# Redesigning a minibinder for a Nostocales carbohydrate-binding protein

The target is a carbohydrate-binding protein from Nostocales, or possibly one domain of it: MTISQTTVEEISNEMPTGEMEPQDASRRMPYPPPTPYPMMGAASLGDMPTFAMDGENLGGYSQYGVAASSRPENQLDIFTIGKDSAMYYKKCDRSVWSDWERLGGFCISAPVAVSRRENRIDTFVIGGDRSVYYKYWNGSTWSDWLNLGGYSQFGVAAAAWGEHRLDLFIVNWDGAIYQKFWDGLIWSDWEKLGGYCISTPAAVSWGLNRIDIFALGSDRAVYQNYWNGSSWVGWEKLGGYSQYGVAAASGIENRLDIYIIARNGAVYQKYWDGSNWVGWNNLGGYSIAAPAAVASAPNRVDTFVLGSDRAVYHKWYGIAD

The starting binder is a three-helix miniprotein of 63 residues: VDGMTDDEMAEEIKKLYNRLEELALESPEKDKAVKEFFRKLFGSGADIKEKLELHIEEVEKLE

Predicted complex (target, then binder):
């Protein structure tokens, strides 16, 4: 038996290579085309959520992927970008969905939303100048639109590890992820985090001092990096293949759920159970854009996709321990 | 006034946006004008298609 003292398996900090600097980067953000009717893919899956419900058609029209956030007492908030490129909002309160409300803006990406305390919703999107725009619900009214700067090739990701902390992530023209955060008092500058990403990343936090980001590399596989309270630990390949972006949800410490859209349009899930990554699990369905996911309770994830009609479809899944 | 479907309206707005991006590549002055337009547009209301069309005409006249 040979033991190498110098051989330590380290998680690679490198994203796959083989991309070129974007030429004509101002043209790299076209509206997504409709995807073809999917081919059936059968996969052997590990343990699945205890139950799943059929997709509910919430109507609407979206040019891009959906965003979702959750507030206490099973409140869900979803956001789309309508035919006029403005942001639209729909909420569920006690199983009753509102009508769509226009929030305005001129948006060229899928939005993102988080809730960092009761009666607070923070939404972000990329505007026509490719900078990040911010609008929030304060419990009574929606704020005006605020410009947070930056320059994004794609969309924006957001996570909140607590009431006083927001972290945003974009992919700049160099393909690297840049981060800006709210510390309870001020917004930081946009700072380069690194990596190489070909779509909007996903970000999630299961608690104080923890942020996970998920990105598609040039091979369209999912890579993970996380903040452990002291440092970003480096990129680890989780595999898979997504034709769109990636979504993430976390409802409790030590649980992460990620979602991708396979080449056939079906939703696939991989999850962290506290010790191992489990998946990829075929959840079925069909989406023409990146999914949205939010943990509305410790043992529940709600997902949203766009059907071929560009309407929003909703499913939710219970999570067994 | 038209009878455009949702898809047709979205596609028309995308075409107008792409034209503005093309114009922004032609010079720093055009780039600045287009970016400032989108900053201001974010707070405005209806008639997005008409506003885009008018701005394209304005930018085409710049150096």
């Amino acid at each position: 038996m040979t033991i190498s003292q110098t051989t330590v398996e380290e998680i690679s900090n490198e994203m796959p290579t083989g991309e070129m600097e974007p030429q004509d980067a101002s043209r790299r953000m076209p509206y997504p085309p409709p995807t073809p009717y999917p081919m059936m893919g059968a996969a052997s899956l590990g343990d699945m959520p205890t139950f799943a419900m059929d997709g509910e058609n919430l109507g609407g029209y979206s040019q891009y992927g959906v965003a979702a956030s959750s507030r206490p007492e099973n409140q869900l908030d979803i956001f789309t970008i309508g035919k006029d490129s403005a942001m639209y909002y729909k909420k569920c309160d006690r199983s009753v969905w509102s009508d769509w409300e226009r929030l305005g803006g001129f948006c060229i990406s899928a939005p993102v939303a988080v809730s960092r305390r009761e009666n607070r919703i923070d939404t972000f999107v990329i505007g026509g100048d490719r900078s990040v725009y911010y609008k929030y619900w304060n419990g009574s009214t929606w704020s005006d639109w605020l410009n947070l700067g930056g320059y994004s090739q794609f969309g924006v990701a957001a996570a909140a590890w607590g009431e006083h902390r927001l972290d945003l992530f974009i992919v700049n023209w160099d393909g690297a992820i840049y981060q800006k955060f709210w510390d309870g008092l001020i917004w930081s500058d946009w700072e380069k985090l690194g990596g190489y990403c070909i779509s909007t990343p996903a970000a999630v936090s299961w608690g104080l001092n923890r942020i996970d980001i998920f990105a598609l590399g040039s091979d369209r596989a999912v890579y993970q990096n996380y903040w452990n309270g002291s440092s970003w630990v480096g990129w680890e390949k989780l595999g898979g293949y997504s034709q769109y972006g990636v979504a993430a949800a976390s409802g409790i410490e030590n649980r992460l759920d990620i979602y991708i859209i396979a080449r056939n349009g079906a939703v696939y899930q991989k999850y962290w159970d506290g010790s191992n990554w489990v998946g990829w699990n075929n959840l079925g369905g069909y989406s023409i854009a990146a999914p949205a996911a939010v943990a509305s309770a410790p043992n529940r994830v709600d997902t949203f996709v766009l059907g071929s009609d560009r309407a929003v479809y909703h499913k939710w899944y219970g999570i067994a321990d | 006034v038209d009878g455009m479907t949702d898809d047709e309206m979205a596609e028309e707005i995308k075409k107008l946006y792409n034209r503005l991006e093309e114009l922004a590549l032609e010079s720093p002055e055009k780039d600045k004008a287009v970016k400032e337009f989108f900053r201001k547009l974010f707070g405005s209301g209806a008639d997005i298609k008409e506003k885009l069309e008018l701005h394209i005409e304005e930018v085409e006249k710049l150096e």

The site is built mostly from loops, flanked by strands. The target's Phe106, Ile108, Tyr133 and Trp145 offer nonpolar surface, and Gly105, Gly127 and Gly128 let side chains approach its backbone. Around them lie the charged Lys83, Asp84, Arg102, Asp129 and Arg130. The binder's first helix runs from the target's Tyr61 and Lys83 toward Arg130, its second lies over the glycines, and its third meets the target at Asp84 and Phe106.

Nothing here is measured in a laboratory: the structures are predicted, and each outcome reflects how the computed interface is rated. Each trial modifies the running best, initially the starting design, and is compared with it.

## 1. Y17H/F38L/F42A

Three aromatic residues of the binder change together. Tyr17, on helix 1, rests against the target's Phe106, Ile108 and Gly128 and hydrogen bonds to the Gly128 backbone. On helix 2, Phe38 covers the target's Phe106, Gly128 and Asp129, while Phe42 sits among its Gly105, Phe106, Gly127, Tyr133 and Trp145.

The variant ranks far lower, and the starting design stays. No reliable binding mode emerges, so there are no new contacts to inspect. Cutting the well-surrounded Phe42 down to a methyl group is a plausible cause, but the three substitutions cannot be separated here.

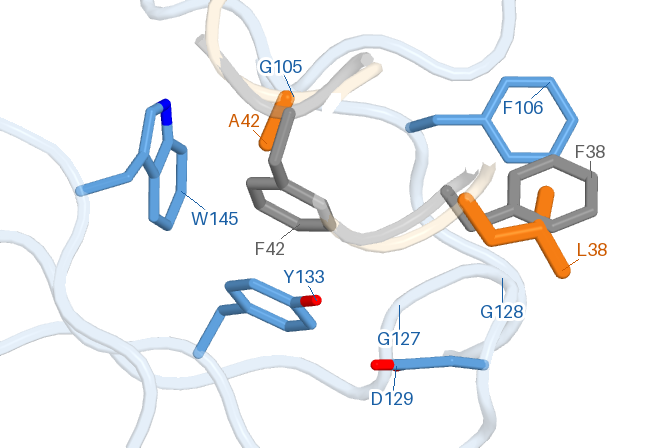
F42A and F38L laid onto the earlier design's pose, with old side chains gray, new ones orange and target residues, including Phe106, Tyr133 and Trp145, blue. Throughout, dashed lines are the polar contacts of just the one model drawn; the text goes by what most predictions agree on, which may be fewer bonds.

## 2. F38L/G43K

Both positions are on binder helix 2. Phe38 lies against the target's Phe106, Gly128 and Asp129, and Gly43 makes no consistent contact.

This pair ranks higher and becomes the running best. Leu38 keeps the same partners, and Lys43 grazes the target's Trp145. The binder's Arg39 gives up a hydrogen bond to target Asn147 and settles against target Asp129, which binder Lys35 leaves. Binder Asp7 also gains packing against target Tyr61. Position 38 apparently needs no aromatic ring, though the gain could come either from leucine's fit or from replacing a flexible glycine in a helix.

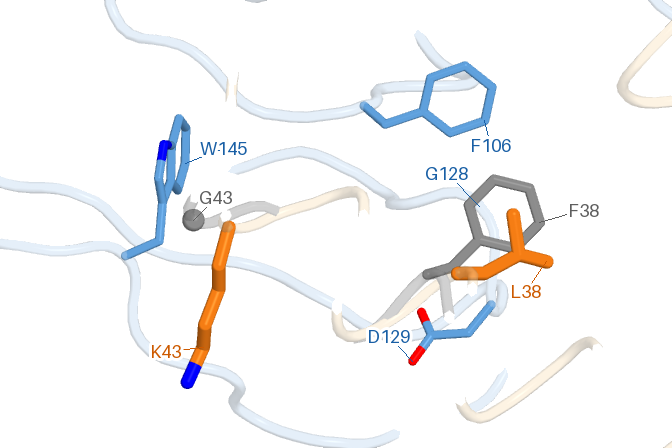
F38L and G43K beside the target's Phe106, Gly128, Asp129 and Trp145.

## 3. L38A/R39L

The binder's Leu38 covers the target's Phe106, Gly128 and Asp129, and its helix 2 neighbour Arg39 leans on that same aspartate.

The result ranks far lower and is dropped, with the binder no longer placed with confidence. Alanine is probably too short to fill the space over the target's Phe106, and leucine at 39 removes a positive charge beside an acid. Either loss could matter.

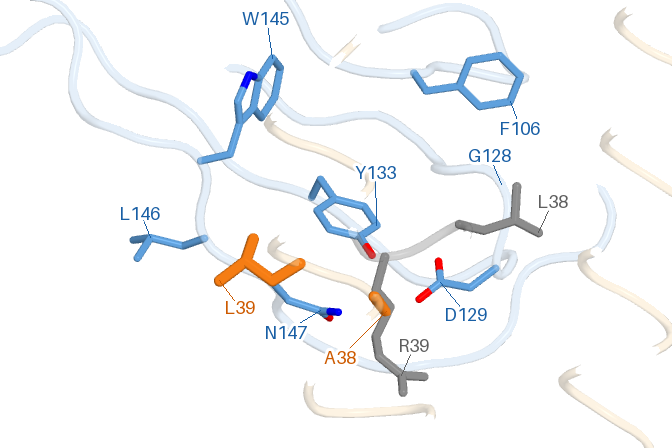
R39L and L38A with target residues including Phe106, Asp129, Tyr133 and Asn147.

## 4. D6W/F42V

Asp6, early in binder helix 1, touches the target's Tyr61 and forms a salt bridge with its Lys83. The binder's Phe42 occupies a pocket lined by target Gly105, Phe106, Cys107, Val125, Gly127, Tyr133 and Trp145.

This design ranks lower, so the running best stands. The binder shifts: Trp6 lies against the target's Arg310 in place of the old salt bridge, and Val42 stays in the pocket but misses Gly105, Cys107 and Val125. An underfilled pocket and a lost charge pair are both reasonable explanations.

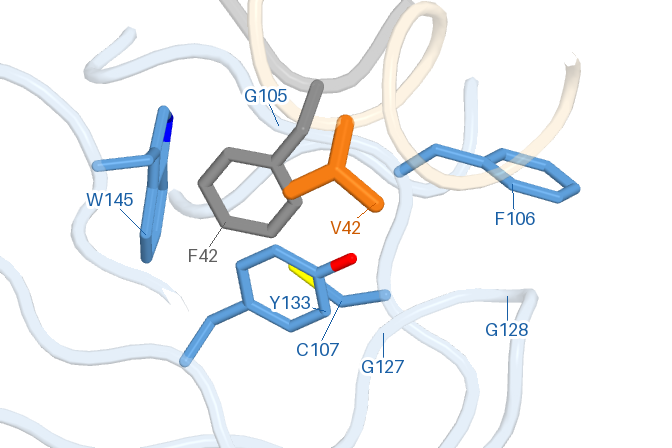
F42V among target residues including Gly105, Phe106, Cys107, Tyr133 and Trp145.

## 5. D7I/L41W

On binder helix 1, Asp7 contacts and hydrogen bonds to the target's Tyr61 and pairs with its Arg310. Leu41, on helix 2, touches the target's Phe106.

Together the substitutions rank far lower and are not kept. The prediction settles on no trustworthy arrangement. Isoleucine cannot make aspartate's polar interactions, and tryptophan may be too bulky beside the target's Phe106.

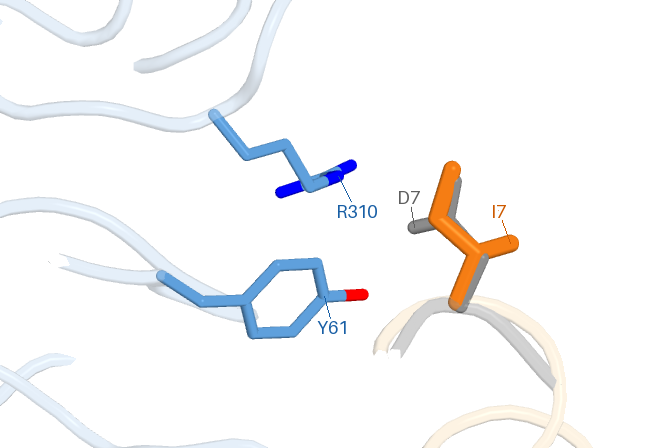
D7I near the target's Tyr61 and Arg310.

## 6. R39K/I56K

Binder Arg39 lies against the target's Asp129, whereas Ile56, on helix 3, has no regular partner on the target.

The variant ranks higher, and both lysines are carried forward. Lys39 still meets target Asp129 and Lys56 stays out of the interface, but the binder repositions. Its Asp7 takes over from Asp6 in the salt bridge to target Lys83, its Ala46 backbone hydrogen bonds to target Arg102, and its Ile48 meets target Asp84. The benefit may come from this new seating, although the contacts do not reveal which substitution brings it about.

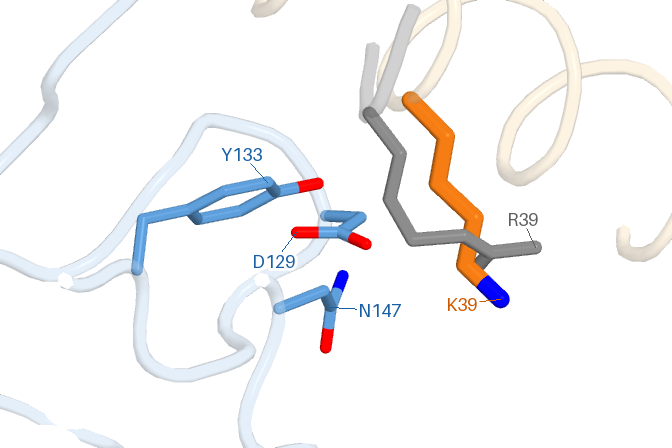
R39K near the target's Asp129, Tyr133 and Asn147, with the old binder laid onto the new pose.

## 7. K14S/G45L

Lys14, on binder helix 1, has no persistent target contact at this stage. Gly45, in the loop between helices 2 and 3, just brushes the target's Arg102.

This combination ranks far lower and is set aside. It yields no dependable model of the complex, and the sparse original contacts do not explain why. Perhaps the loop needs a backbone conformation that glycine adopts easily and leucine does not, though losing the lysine may also contribute.

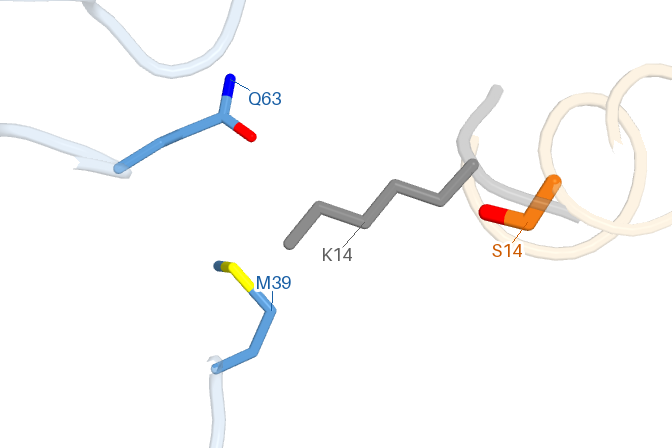
K14S laid onto the earlier design's pose, near the target's Met39 and Gln63.

## 8. D6E/Y17H/H55L

The binder's Asp6 now only skims target Lys83. Its Tyr17 lies on the target's Phe106, Ile108 and Gly128, hydrogen bonding to the Gly128 backbone, and its His55 reaches target Phe106 from helix 3.

These substitutions rank higher and give the new running best. His17 preserves the tyrosine's packing partners and hydrogen bond, Glu6 remains marginal, and Leu55 rests on target Phe106. Binder Lys14 also gains a hydrogen bond to target Gln63. Leucine may be a better nonpolar partner for the phenyl ring, but the credit belongs to the set. With His17 and Leu38 both accommodated, F42A becomes the likeliest culprit in trial 1.

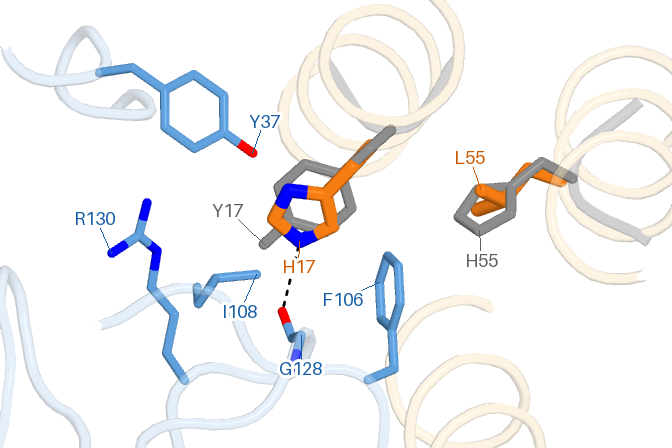
Y17H and H55L with the target's Tyr37, Phe106, Ile108, Gly128 and Arg130.

## 9. N18A/E57K/E60K

Asn18 sits on binder helix 1, and Glu57 and Glu60 on helix 3. None engages the target consistently.

The ranking is essentially unchanged, and the running best is retained. The new side chains also stay clear of the interface, which probably explains why even two charge reversals matter so little.

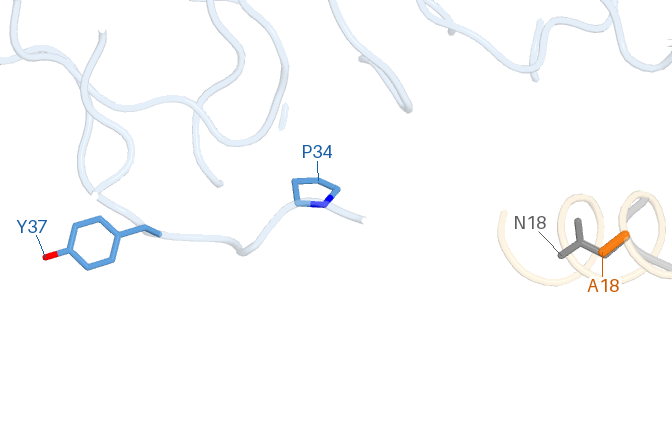
N18A with the target's Pro34 and Tyr37.

## 10. N18A/E36K

The same substitution at binder Asn18 now accompanies a charge reversal at Glu36 on helix 2. Neither original residue has a lasting target contact.

This variant ranks about level with the running best and is not adopted. Ala18 and Lys36 find no steady partners. Binder Lys39 gains a salt bridge with target Asp129, but an exposed ion pair competes with water and may add little.

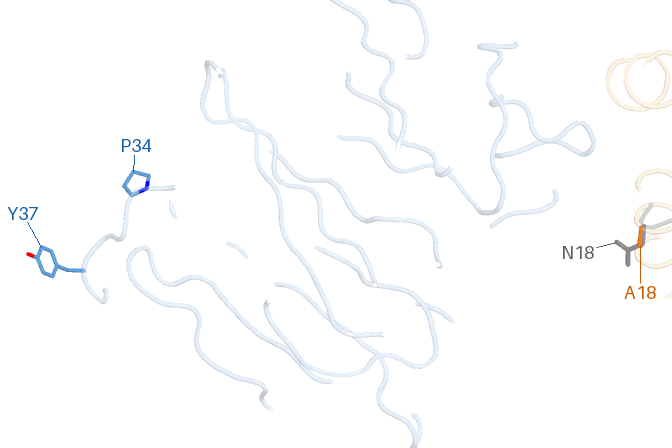
The binder's N18A substitution, shown alongside target Pro34 and Tyr37.

## 11. L41F/F42L

Two neighbours on binder helix 2 exchange side chains. Leu41 touches the target's Phe106, and Phe42 fills the adjoining pocket, reaching target Cys107, Val125 and Gly127.

The swap ranks far lower and is discarded. Phe41 still meets the target's Phe106, but Leu42 retains only target Gly105, Phe106, Tyr133 and Trp145. The binder's Lys51 and Leu55 also lose contact with Phe106. Leucine seems to underfill the pocket, while the larger ring at 41 may hold helix 3 away. The composition is identical, so what matters is where the bulk sits.

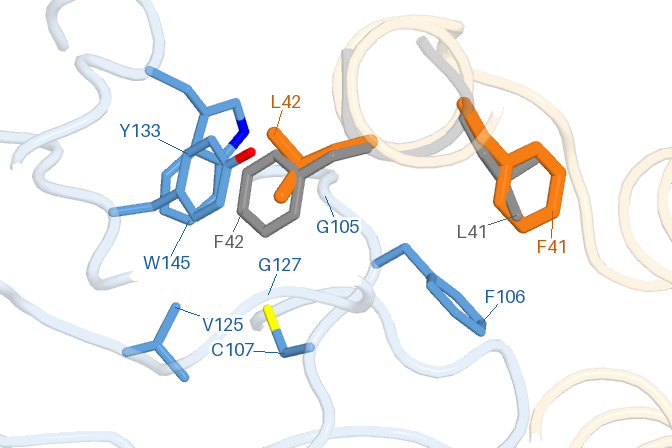
F42L and L41F with target residues including Phe106, Cys107, Val125, Tyr133 and Trp145.

## 12. D7R/L38K/D47S

Binder Asp7 pairs with the target's Lys83, and Leu38 covers the target's Phe106, Gly128 and Asp129. Asp47, in the binder's loop, lightly contacts target Arg102.

The design ranks far lower, leaving the running best in place. Its position on the target is uncertain, so any explanation rests on chemistry. Arg7 would face another positive charge, and Lys38 would bring a charge onto largely nonpolar surface. A contribution from Ser47 cannot be excluded.

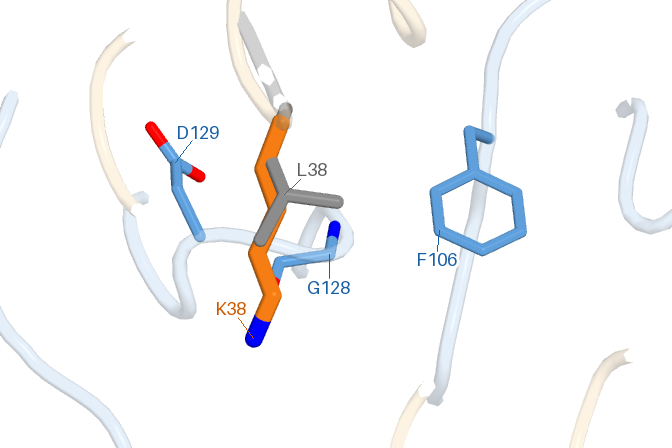
L38K with the target's Phe106, Gly128 and Asp129.

## 13. E53K/E60K

Glu53 and Glu60 both belong to binder helix 3, and neither has a stable target contact.

The pair ranks about the same and is not carried forward. The lysines make no steady contacts either, suggesting, as in trial 9, that this surface of the helix tolerates either charge.

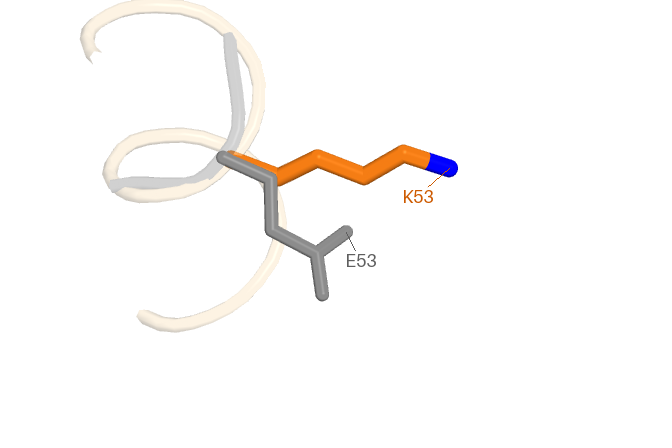
E53K on the binder, with no target residue near enough to be drawn.

## 14. F42Y/A46K/K51V

The binder's Phe42 sits in its pocket, and the backbone of its loop residue Ala46 hydrogen bonds to target Arg102. On helix 3, Lys51 lies along the target's Phe106 and hydrogen bonds to the backbone of target Asp84 and Gly105, close to the like charge of Arg102.

This set ranks far lower and is rejected, with no convincing placement of the binder. The pocket may lack room or a partner for a tyrosine hydroxyl, valine cannot supply Lys51's hydrogen bonds, and Lys46 adds positive charge near the target's arginine. Any of these could be responsible.

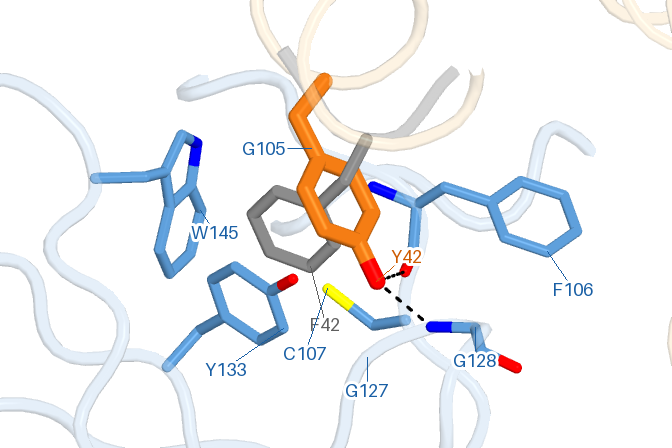
F42Y with target residues including Phe106, Cys107, Gly127, Tyr133 and Trp145.

## 15. D7S/E21Q/L25M

All three positions lie on binder helix 1. Asp7 and Glu21 form salt bridges with the target's Lys83 and Arg130, respectively, while Leu25 has no consistent contact.

The variant ranks lower, and the running best holds. Ser7 hydrogen bonds to target Lys83, Gln21 only grazes target Arg130, and Met25 stays uninvolved. Neutralizing the two acids is the likely cost, though their individual shares are unknown.

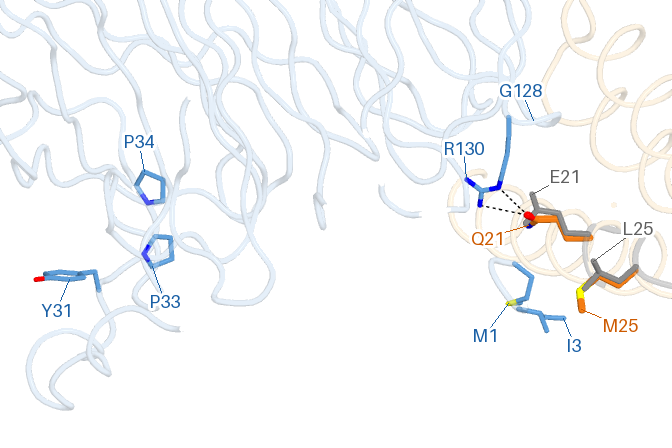
E21Q and L25M with target residues including Tyr31, Pro33, Pro34 and Arg130.

## The resulting design

The best design overall comes from trial 8: VDGMTEDEMAEEIKKLHNRLEELALESPEKDKAVKEFLKKLFKSGADIKEKLELLKEEVEKLE

It carries D6E/Y17H/F38L/R39K/G43K/H55L/I56K, ranks far higher than the start and has a confidently predicted interface.

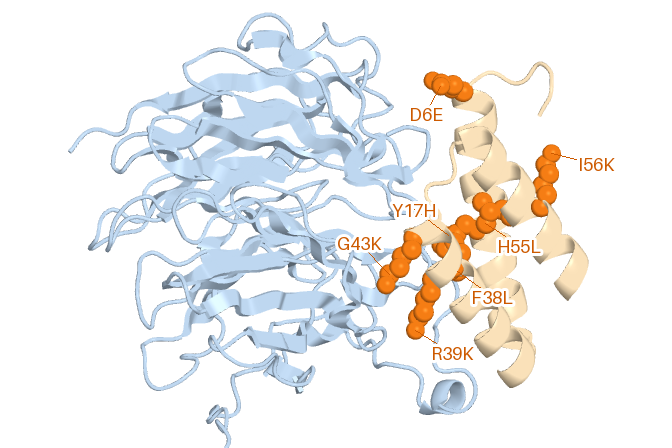
The whole final complex, with the target pale blue, the binder pale orange and side chains that differ from the start as orange spheres.

## What this target wants from a binder

The predictions favor a closely fitted collar around the target's Phe106, formed by the binder's Ile13, His17, Leu38, Leu41, Phe42, Lys51 and Leu55. Phenylalanine is preferred at binder position 42, where it reaches target Cys107 and Val125. Every variant with alanine, valine, leucine or tyrosine there ranks lower or far lower, although each carries other substitutions too. Leucine suits positions 38, 41 and 55, and position 17 accepts tyrosine or histidine, rings that both pack and hydrogen bond to the target's Gly128 backbone.

Around this core, the models favor acids at binder positions 7 and 21, facing target Lys83 and Arg130, and a basic residue at 39 beside target Asp129. They also favor keeping the binder's Gly45 and Ala46 in the loop and its hydrogen-bonding Lys14 and Lys51. The substitutions tried at binder positions 18, 36, 53, 57 and 60 make little difference.

Because substitutions always come in groups, the cautions are inferences. The predictions argue against alanine or lysine at binder position 38, large aromatics at 41, replacing Phe42 or Gly45, and removing the acids that pair with the target's basic rim.